Fitting a minibinder to MraZ

A valine in one of the target's strands stands out at this site, offering a binder both a nonpolar side chain to lean on and a backbone to hydrogen-bond with. The target is the transcriptional regulator MraZ from Palleronia, possibly just one domain of it, and the binder is a helical minibinder of 81 residues.

Target sequence: MFDVFIGQHENKIDAKARLSIPADFRKVIDQGHQDREPGTPATFLLVFGDERTPYLEGMTLARLKKITKQIRRMPKSDPRRNQLEEAIYEKSQQLVLDDTGRIVLPARGRDKLGISANDTVVFAGRGDSFRLWKPDAHATATERPPADPAIDYDPDRDPMDYLDGDEDDEE

Starting binder: GIEELVKEFKKLADIYVKELKEMADDHIAVKMFVNNAAKDFADIKYLQEKGELEESEVEYLIMQVKTNFKLVKYEVEKERQ

This is the structural model for those sequences.
């Protein structure tokens, strides 16, 4: 049973701002909201972010609950807790999948992405979350900082080489 | 009409916020509901000012606020038992 968002998908947003969520992503969303009242539609959290990122981020209610437990363990005076609360609780919205697996993408999300009627939206799976992008922003995005030997990070390395746990367990 | 749908959304949101706050004002699901309802209404006003508000979007938001109310109420009641 899969509980991760995998793959890249594209759907068009229609003239009424309705956007189909990819079928595989709907399965993950449903899986992450199993504790809901029977017969109710699944929901997920859409995080809007700010100008530092060109995408919106979606996550399951199950992930939100795990994040909430982490936030509660931080001291209330911690400025990092304040940043998390702002991002996760304030700059976000819980969205409901309709009968056909669509949402209306909120106006503030459409404005951030620069998405208009009949535009294509890219869905990119990132494991425990997914991202929504305007296609050209997705095509030109980079999240690869310079190499950092202190943590054995190299933007040119084969990422499979970071999985030393499986290699160490081959004994 | 669209004006009647906007009035319906606002009425429902206000009623649901009041009821949920009376049940469990400190519960995270209730706080999220209050934030969601406020953002939905702000989006309605924003789109009205731009002349871009569609009836179908308000109908979706009415469905969403009703659904989220039911879900939050269920969550609060289950945890208070």
């Amino acid at each position: 049973m899969f509980d991760v968002f995998i793959g890249q998908h594209e759907n068009k947003i229609d003239a009424k701002a309705r956007l189909s969520i990819p079928a595989d992503f709907r399965k993950v969303i449903d899986q992450g909201h199993q504790d809901r009242e029977p017969g109710t539609p699944a929901t997920f959290l859409l995080v809007f972010g700010d100008e530092r990122t060109p995408y919106l981020e979606g996550m399951t209610l199950a992930r939100l609950k795990k994040i909430t437990k982490q936030i509660r363990r931080m001291p209330k005076s911690d400025p990092r807790r304040n940043q998390l609360e702002e991002a996760i609780y304030e700059k976000s919205q819980q969205l409901v999948l309709d009968d056909t697996g669509r949402i209306v993408l909120p106006a503030r999300g459409r404005d951030k992405l620069g998405i208009s009627a009949n535009d294509t939206v890219v869905f990119a799976g990132r494991g425990d979350s997914f991202r929504l992008w305007k296609p050209d922003a997705h095509a030109t995005a980079t999240e690869r900082p310079p190499a950092d030997p202190a943590i054995d990070y190299d933007p040119d390395r084969d990422p499979m080489d970071y999985l030393d746990g499986d290699e160490d367990d081959e004994e | 009409g669209i004006e009647e749908l906007v009035k319906e959304f606002k009425k429902l949101a206000d009623i649901y916020v009041k009821e949920l706050k009376e049940m469990a004002d400190d519960h995270i699901a209730v706080k999220m509901f209050v934030n969601n309802a406020a953002k939905d209404f702000a989006d309605i006003k924003y789109l009205q000012e731009k002349g871009e508000l569609e009836e179908s979007e308000v109908e979706y938001l009415i469905m969403q606020v009703k659904t989220n109310f039911k879900l939050v109420k269920y969550e609060v009641e289950k945890e208070r038992q």

All structures and binding outcomes here come from computation, not experiment. Each trial makes one or two swaps in the template, meaning the best design so far, and is judged against it.

Q: Say what N to Q at position 36, together with L to Y at position 47, does to the interaction with the target.

A: The pair is predicted to loosen it. Both swaps lie in the binder's second helix. Q36 keeps the hydrogen bond to the target's Q94 backbone but no longer packs against that residue. Y47 reaches beyond target A107 to R108 and D111, while binder N35 loses its bonds to the backbone of target Y89 and S92. The larger side chains may shift the helix, though neither can be blamed alone.

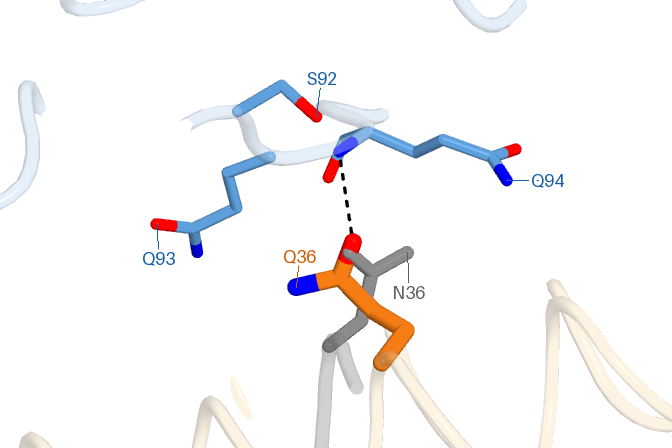
N to Q at position 36, with the old side chain gray, the new one orange, and target S92, Q93 and Q94 blue. Only one of the repeated predictions is pictured each time, with dashes for its possible hydrogen bonds; only those that persist from model to model count as bonds in the text.

Q: Is binding lost with E to Q at position 75?

A: No, the prediction is that it's preserved. In the binder's third helix, E75 forms a salt bridge with target K65 but also sits near the like charge of target D35. Neutral Q75 makes no lasting contact, so an attraction and a repulsion vanish together and may cancel. The template keeps E75.

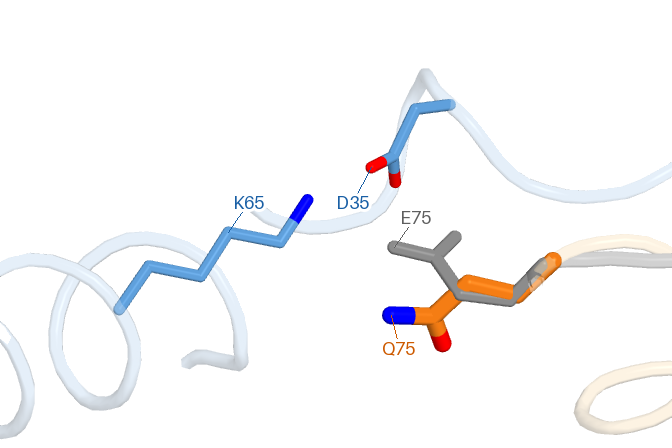
E to Q at position 75, near target D35 and K65.

Q: Is the variant with E to I at position 57 and Y to W at position 74 worth pursuing for binding?

A: Yes, it is predicted to bind better, and it becomes the template. Near the start of the third helix, I57 gives up glutamate's salt bridge with target R110, keeps V104 and adds K16. Toward the other end, W74 extends tyrosine's contact with target R36 and E37 to D35, which also gains a salt bridge from binder K78. Broader packing plausibly helps, but this trial cannot divide the credit.

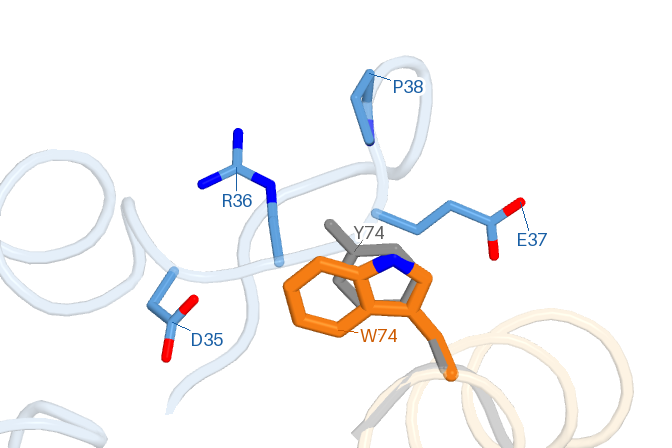
Y to W at position 74, beside target D35, R36, E37 and P38.

Q: Will the target be bound less tightly after I to T at position 57?

A: Yes, less tightly, as modelled. Isoleucine rests against target K16 and V104, whereas threonine only grazes them. Both branch next to the backbone, but threonine is shorter and carries a hydroxyl, so it probably fits this space less well. I57 stays.

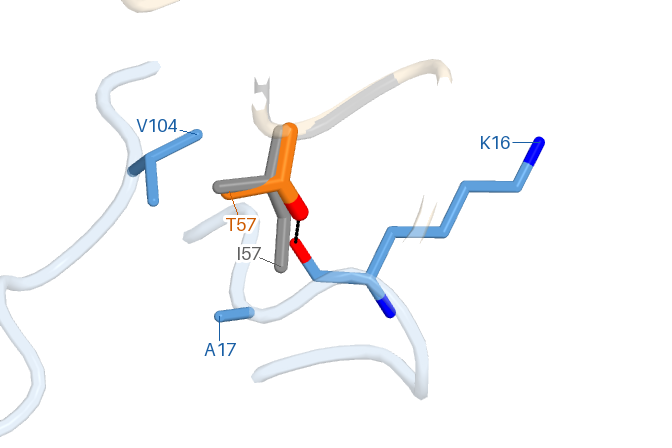
I to T at position 57, with target K16, A17 and V104.

Q: Does S to K at position 56 reduce binding to the target?

A: Yes, it reduces predicted binding. S56, early in the third helix, only brushes target K16. The new lysine lies against that residue, as binder E54 now does too. The added contacts don't explain the decline, although bringing two positive side chains together may carry a cost.

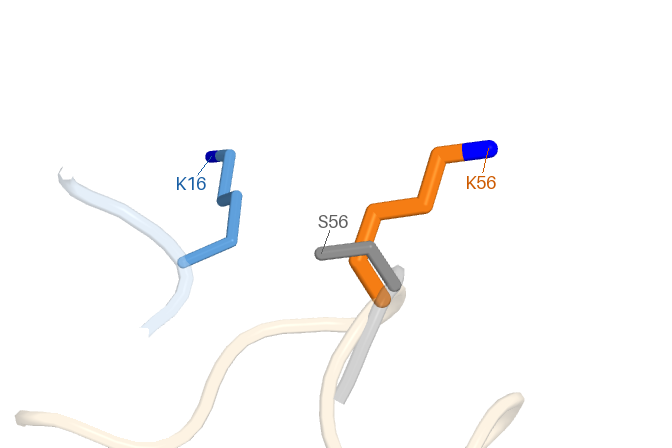
S to K at position 56, next to target K16.

Q: Assess whether L to A at position 71 damages binding to the target.

A: It does; computed binding suffers. From the third helix, leucine nestles against H33, R36 and T40 in a target loop. Alanine's lone methyl keeps none of these contacts, and binder K39 also parts from target F48. The loop seems to need a side chain long enough to reach it.

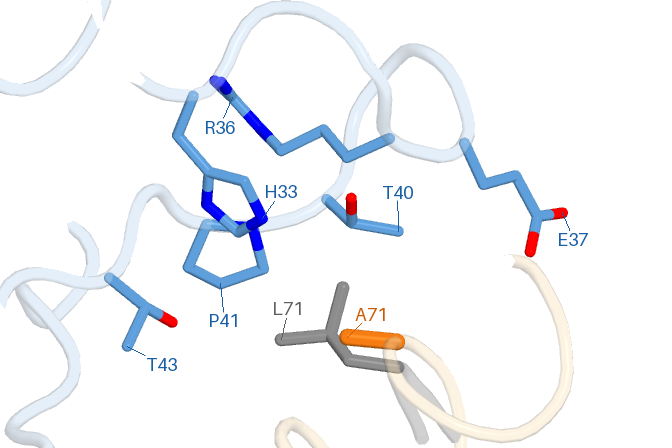
L to A at position 71, with target residues including H33, R36 and T40.

Q: Say what D to S at position 40, combined with Q to V at position 64, does to the interaction.

A: It loosens the modelled interaction. In the second helix, S40 keeps aspartate's hydrogen bond to target Q93. In the third, V64 still touches target V96 but loses L95 and the bond to the V96 backbone, which a valine side chain cannot make. That points toward position 64, though the swaps are not tested separately.

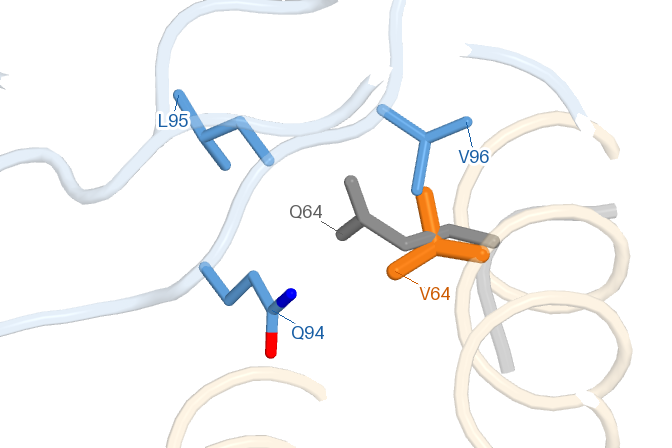
Q to V at position 64, against target Q94, L95 and V96.

Q: Is binding lost with W to H at position 74?

A: Yes, predicted binding declines. Tryptophan spans target D35, R36 and E37, while histidine reaches only E37, albeit with a hydrogen bond. Binder I57 also loses touch with target V104. A broad ring across this loop appears to be worth more than the new polar bond.

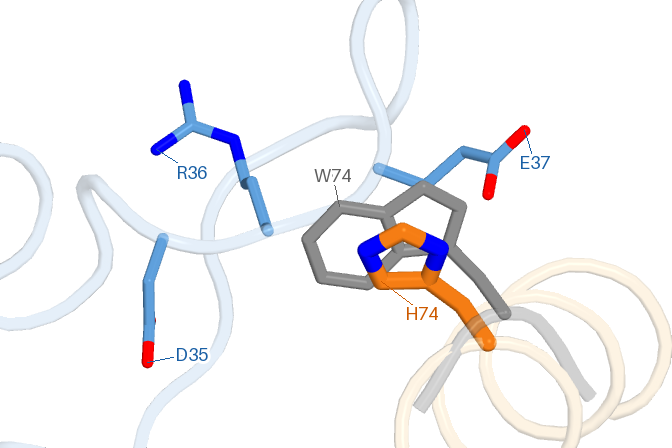
W to H at position 74, with target D35, R36 and E37.

Q: Is the variant with K to R at position 78 worth pursuing for binding?

A: Not for binding, which is expected to stay about the same. Near the end of the third helix, either side chain forms a salt bridge with target D35, suggesting that the two positive groups do the same job. The template keeps K78.

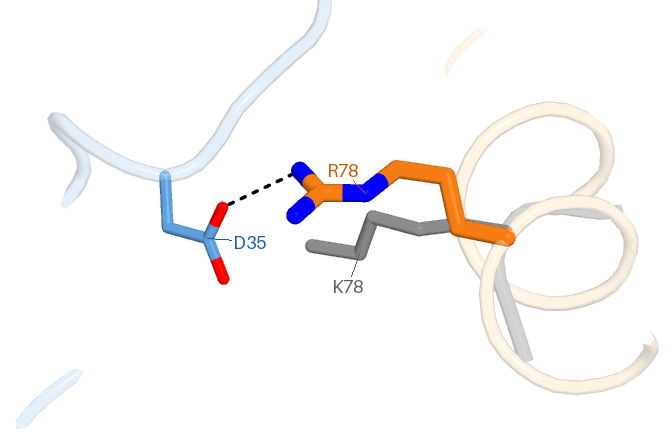
K to R at position 78, facing target D35.

Q: Will the target be bound less tightly after W to R at position 74?

A: Yes, far less tightly, by prediction. Arginine hydrogen-bonds to the target's D35 backbone and still touches R36, but it leaves E37 and forms no salt bridge. On the second helix, binder N35 and N36 lose their bonds to the backbone of target S92 and Q94. Despite the nearby acids, a flexible positive chain seems a poor substitute for a wide ring.

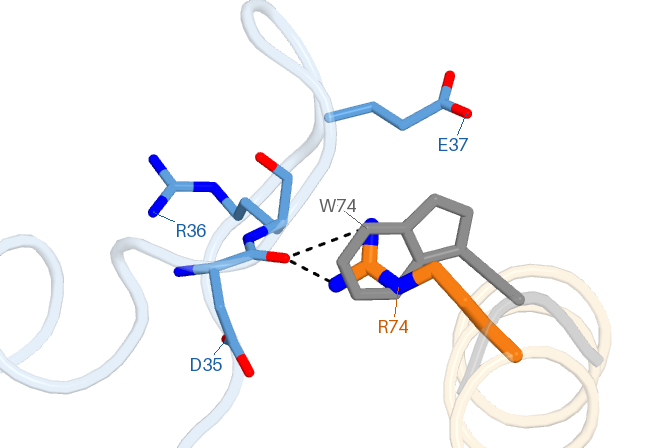
W to R at position 74, alongside target D35, R36 and E37.

Q: Does D to W at position 43, with W to K at position 74, reduce binding to the target?

A: Yes, it sharply reduces computed binding. In the second helix, W43 trades aspartate's salt bridge with target R108 for contact with R110. K74 merely skims target D35 and E37, and binder N35 and N36 again lose their bonds to the target's S92 and Q94 backbone. Either swap could contribute to the drop.

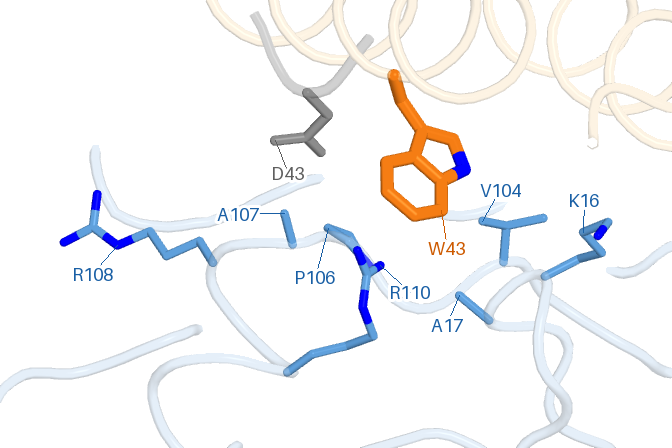
D to W at position 43, with target residues including A107, R108 and R110.

Q: Assess whether M to K at position 63 damages binding to the target.

A: It does; predicted binding suffers badly. Methionine, midway along the third helix, lies against target V96 and D98. Lysine holds on to neither, despite D98's negative charge, and binder I57 and Q64 lose contact with target V104 and L95 respectively. A charged tip is probably costly beside the nonpolar valine.

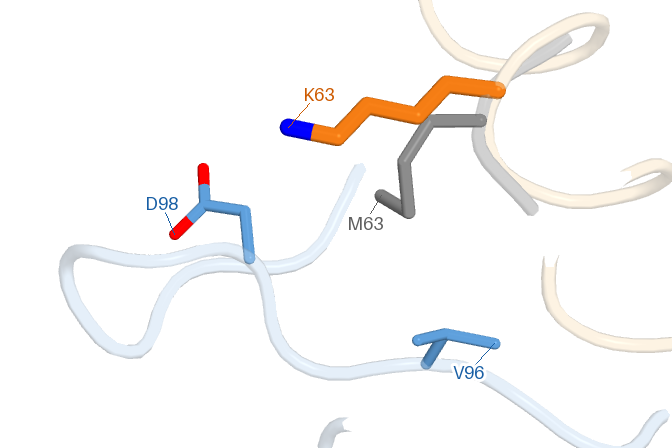
M to K at position 63, near target V96 and D98.

Q: Say what I to L at position 57 does to the interaction with the target.

A: It greatly loosens the predicted interaction. Leucine keeps target V104 but loses K16. Farther off, binder D43 loses its salt bridge with target R108, and binder M63 parts from target D98. Leucine matches isoleucine in size and is similarly nonpolar, so the position of the branch likely matters to how the binder sits.

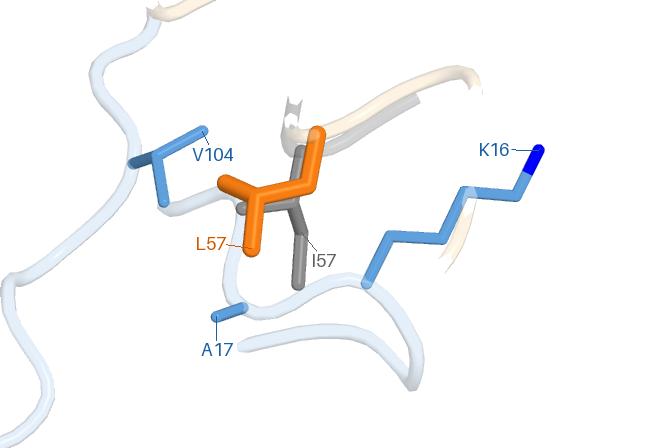
I to L at position 57, with target K16, A17 and V104.

Q: Is binding lost with D to E at position 43 plus W to R at position 74?

A: Yes, modelled binding declines steeply. The longer E43 pairs with target R110 instead of R108, touches P106 and A107, and bonds to the A107 backbone. R74 hardly reaches the loop that tryptophan covers. Since R74 alone already causes a large predicted loss, the effect of E43 remains unclear.

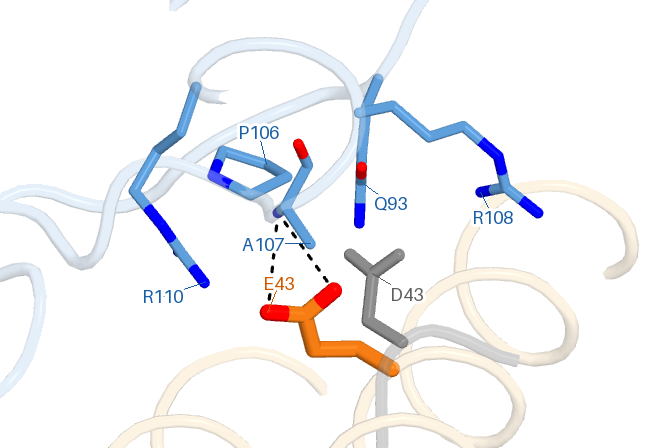
D to E at position 43, with target residues including P106, A107, R108 and R110.

Q: Is the variant with D to H at position 40 and D to T at position 43 worth pursuing for binding?

A: No, it is predicted to bind far worse. In the template, D40 hydrogen-bonds to target Q93 and D43 pairs with target R108. The variant cannot be placed reliably on the target, so its contacts are unknown. Removing both acids may deprive the second helix of an anchor.

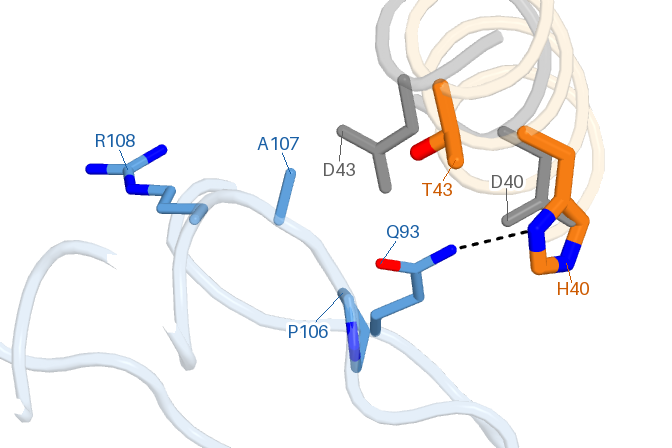
D to T at position 43 and D to H at position 40, with target Q93, P106, A107 and R108.

Q: Will the target be bound less tightly after N to S at position 35?

A: No, about equally tightly, as computed. This shorter second-helix side chain loses asparagine's bond to the target's S92 backbone and only grazes Y89. Binder K39 gives up some packing but gains bonds to the backbone of target Y89 and S92, which may compensate. The template keeps N35.

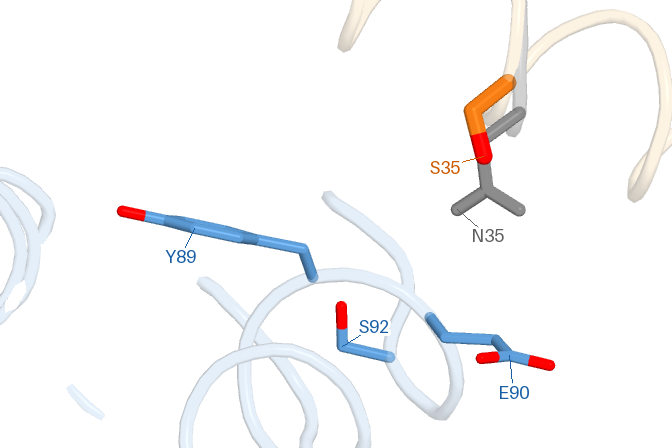
N to S at position 35, near target Y89, E90 and S92.

Q: Does K to M at position 39 reduce binding to the target?

A: No, it increases predicted binding, and M39 joins the template. From the second helix, methionine touches target F48, Q93 and R108 just as lysine does. The bond to the target's E90 backbone goes, but M39's own backbone bonds to R108, and binder N35, N36 and N68 find new partners along the target's backbone. An uncharged chain probably suits aromatic F48 while avoiding repulsion from R108.

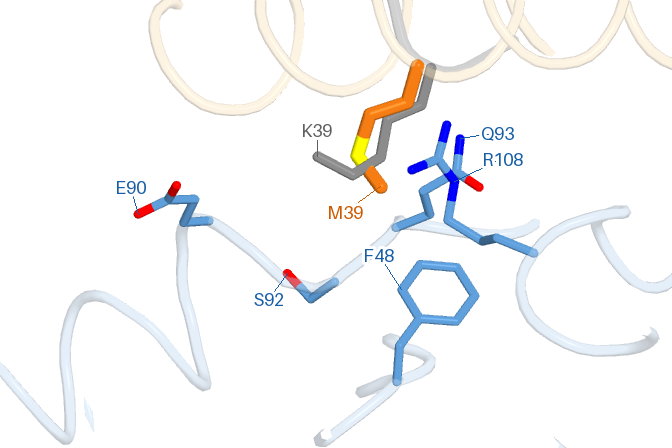
K to M at position 39, with target residues including F48, Q93 and R108.

Q: Assess whether F to W at position 9 damages binding to the target.

A: It does; binding is expected to suffer, so F9 stays. Neither ring makes steady contact with the target from this first-helix position, though binder N36 loses its bond to the target's S92 backbone. The contacts offer no direct explanation; the larger ring may disturb the binder's own packing.

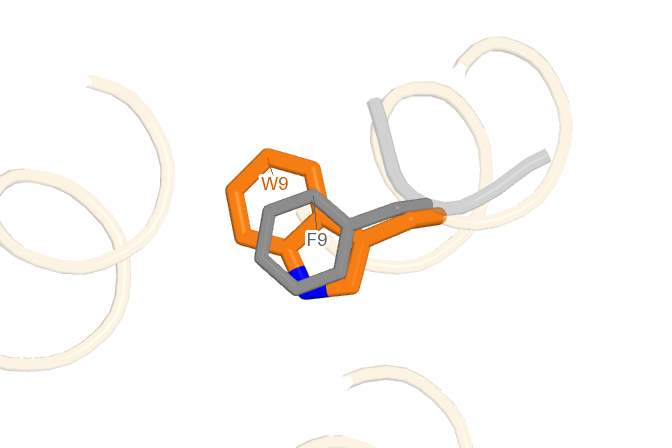
F to W at position 9, with no target residue close enough to draw.

The best design overall carries E to I at position 57, Y to W at position 74 and K to M at position 39. It is predicted to bind far better than the start, with a confidently modelled interface.

Final binder: GIEELVKEFKKLADIYVKELKEMADDHIAVKMFVNNAAMDFADIKYLQEKGELEESIVEYLIMQVKTNFKLVKWEVEKERQ

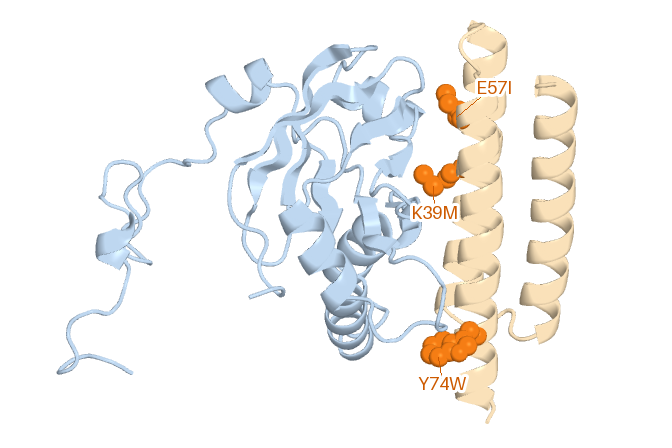
The whole final complex, with the target pale blue, the binder pale orange and side chains that differ from the start as orange spheres.

The predictions favor a binder that meets MraZ with its second and third helices. On the third, they favor isoleucine at 57 against target K16 and V104, uncharged methionine at 63 over target V96, and leucine at 71 with a broad aromatic ring at 74 against the target's H33 to T40 loop. Binder Y60 and Q64 supply hydrogen bonds to the V96 backbone, and either lysine or arginine serves at 78.

On the second helix, they favor methionine over lysine at 39. They also lean toward keeping N36, D40, D43 and L47, although that evidence comes only from paired swaps. Positions 35 and 75 tolerate the neutral polar replacements tried. The predictions argue against positive side chains at 56, 63 or 74, smaller ones at 57, 71 or 74, extra bulk at 9, and treating leucine as a stand-in for isoleucine at 57.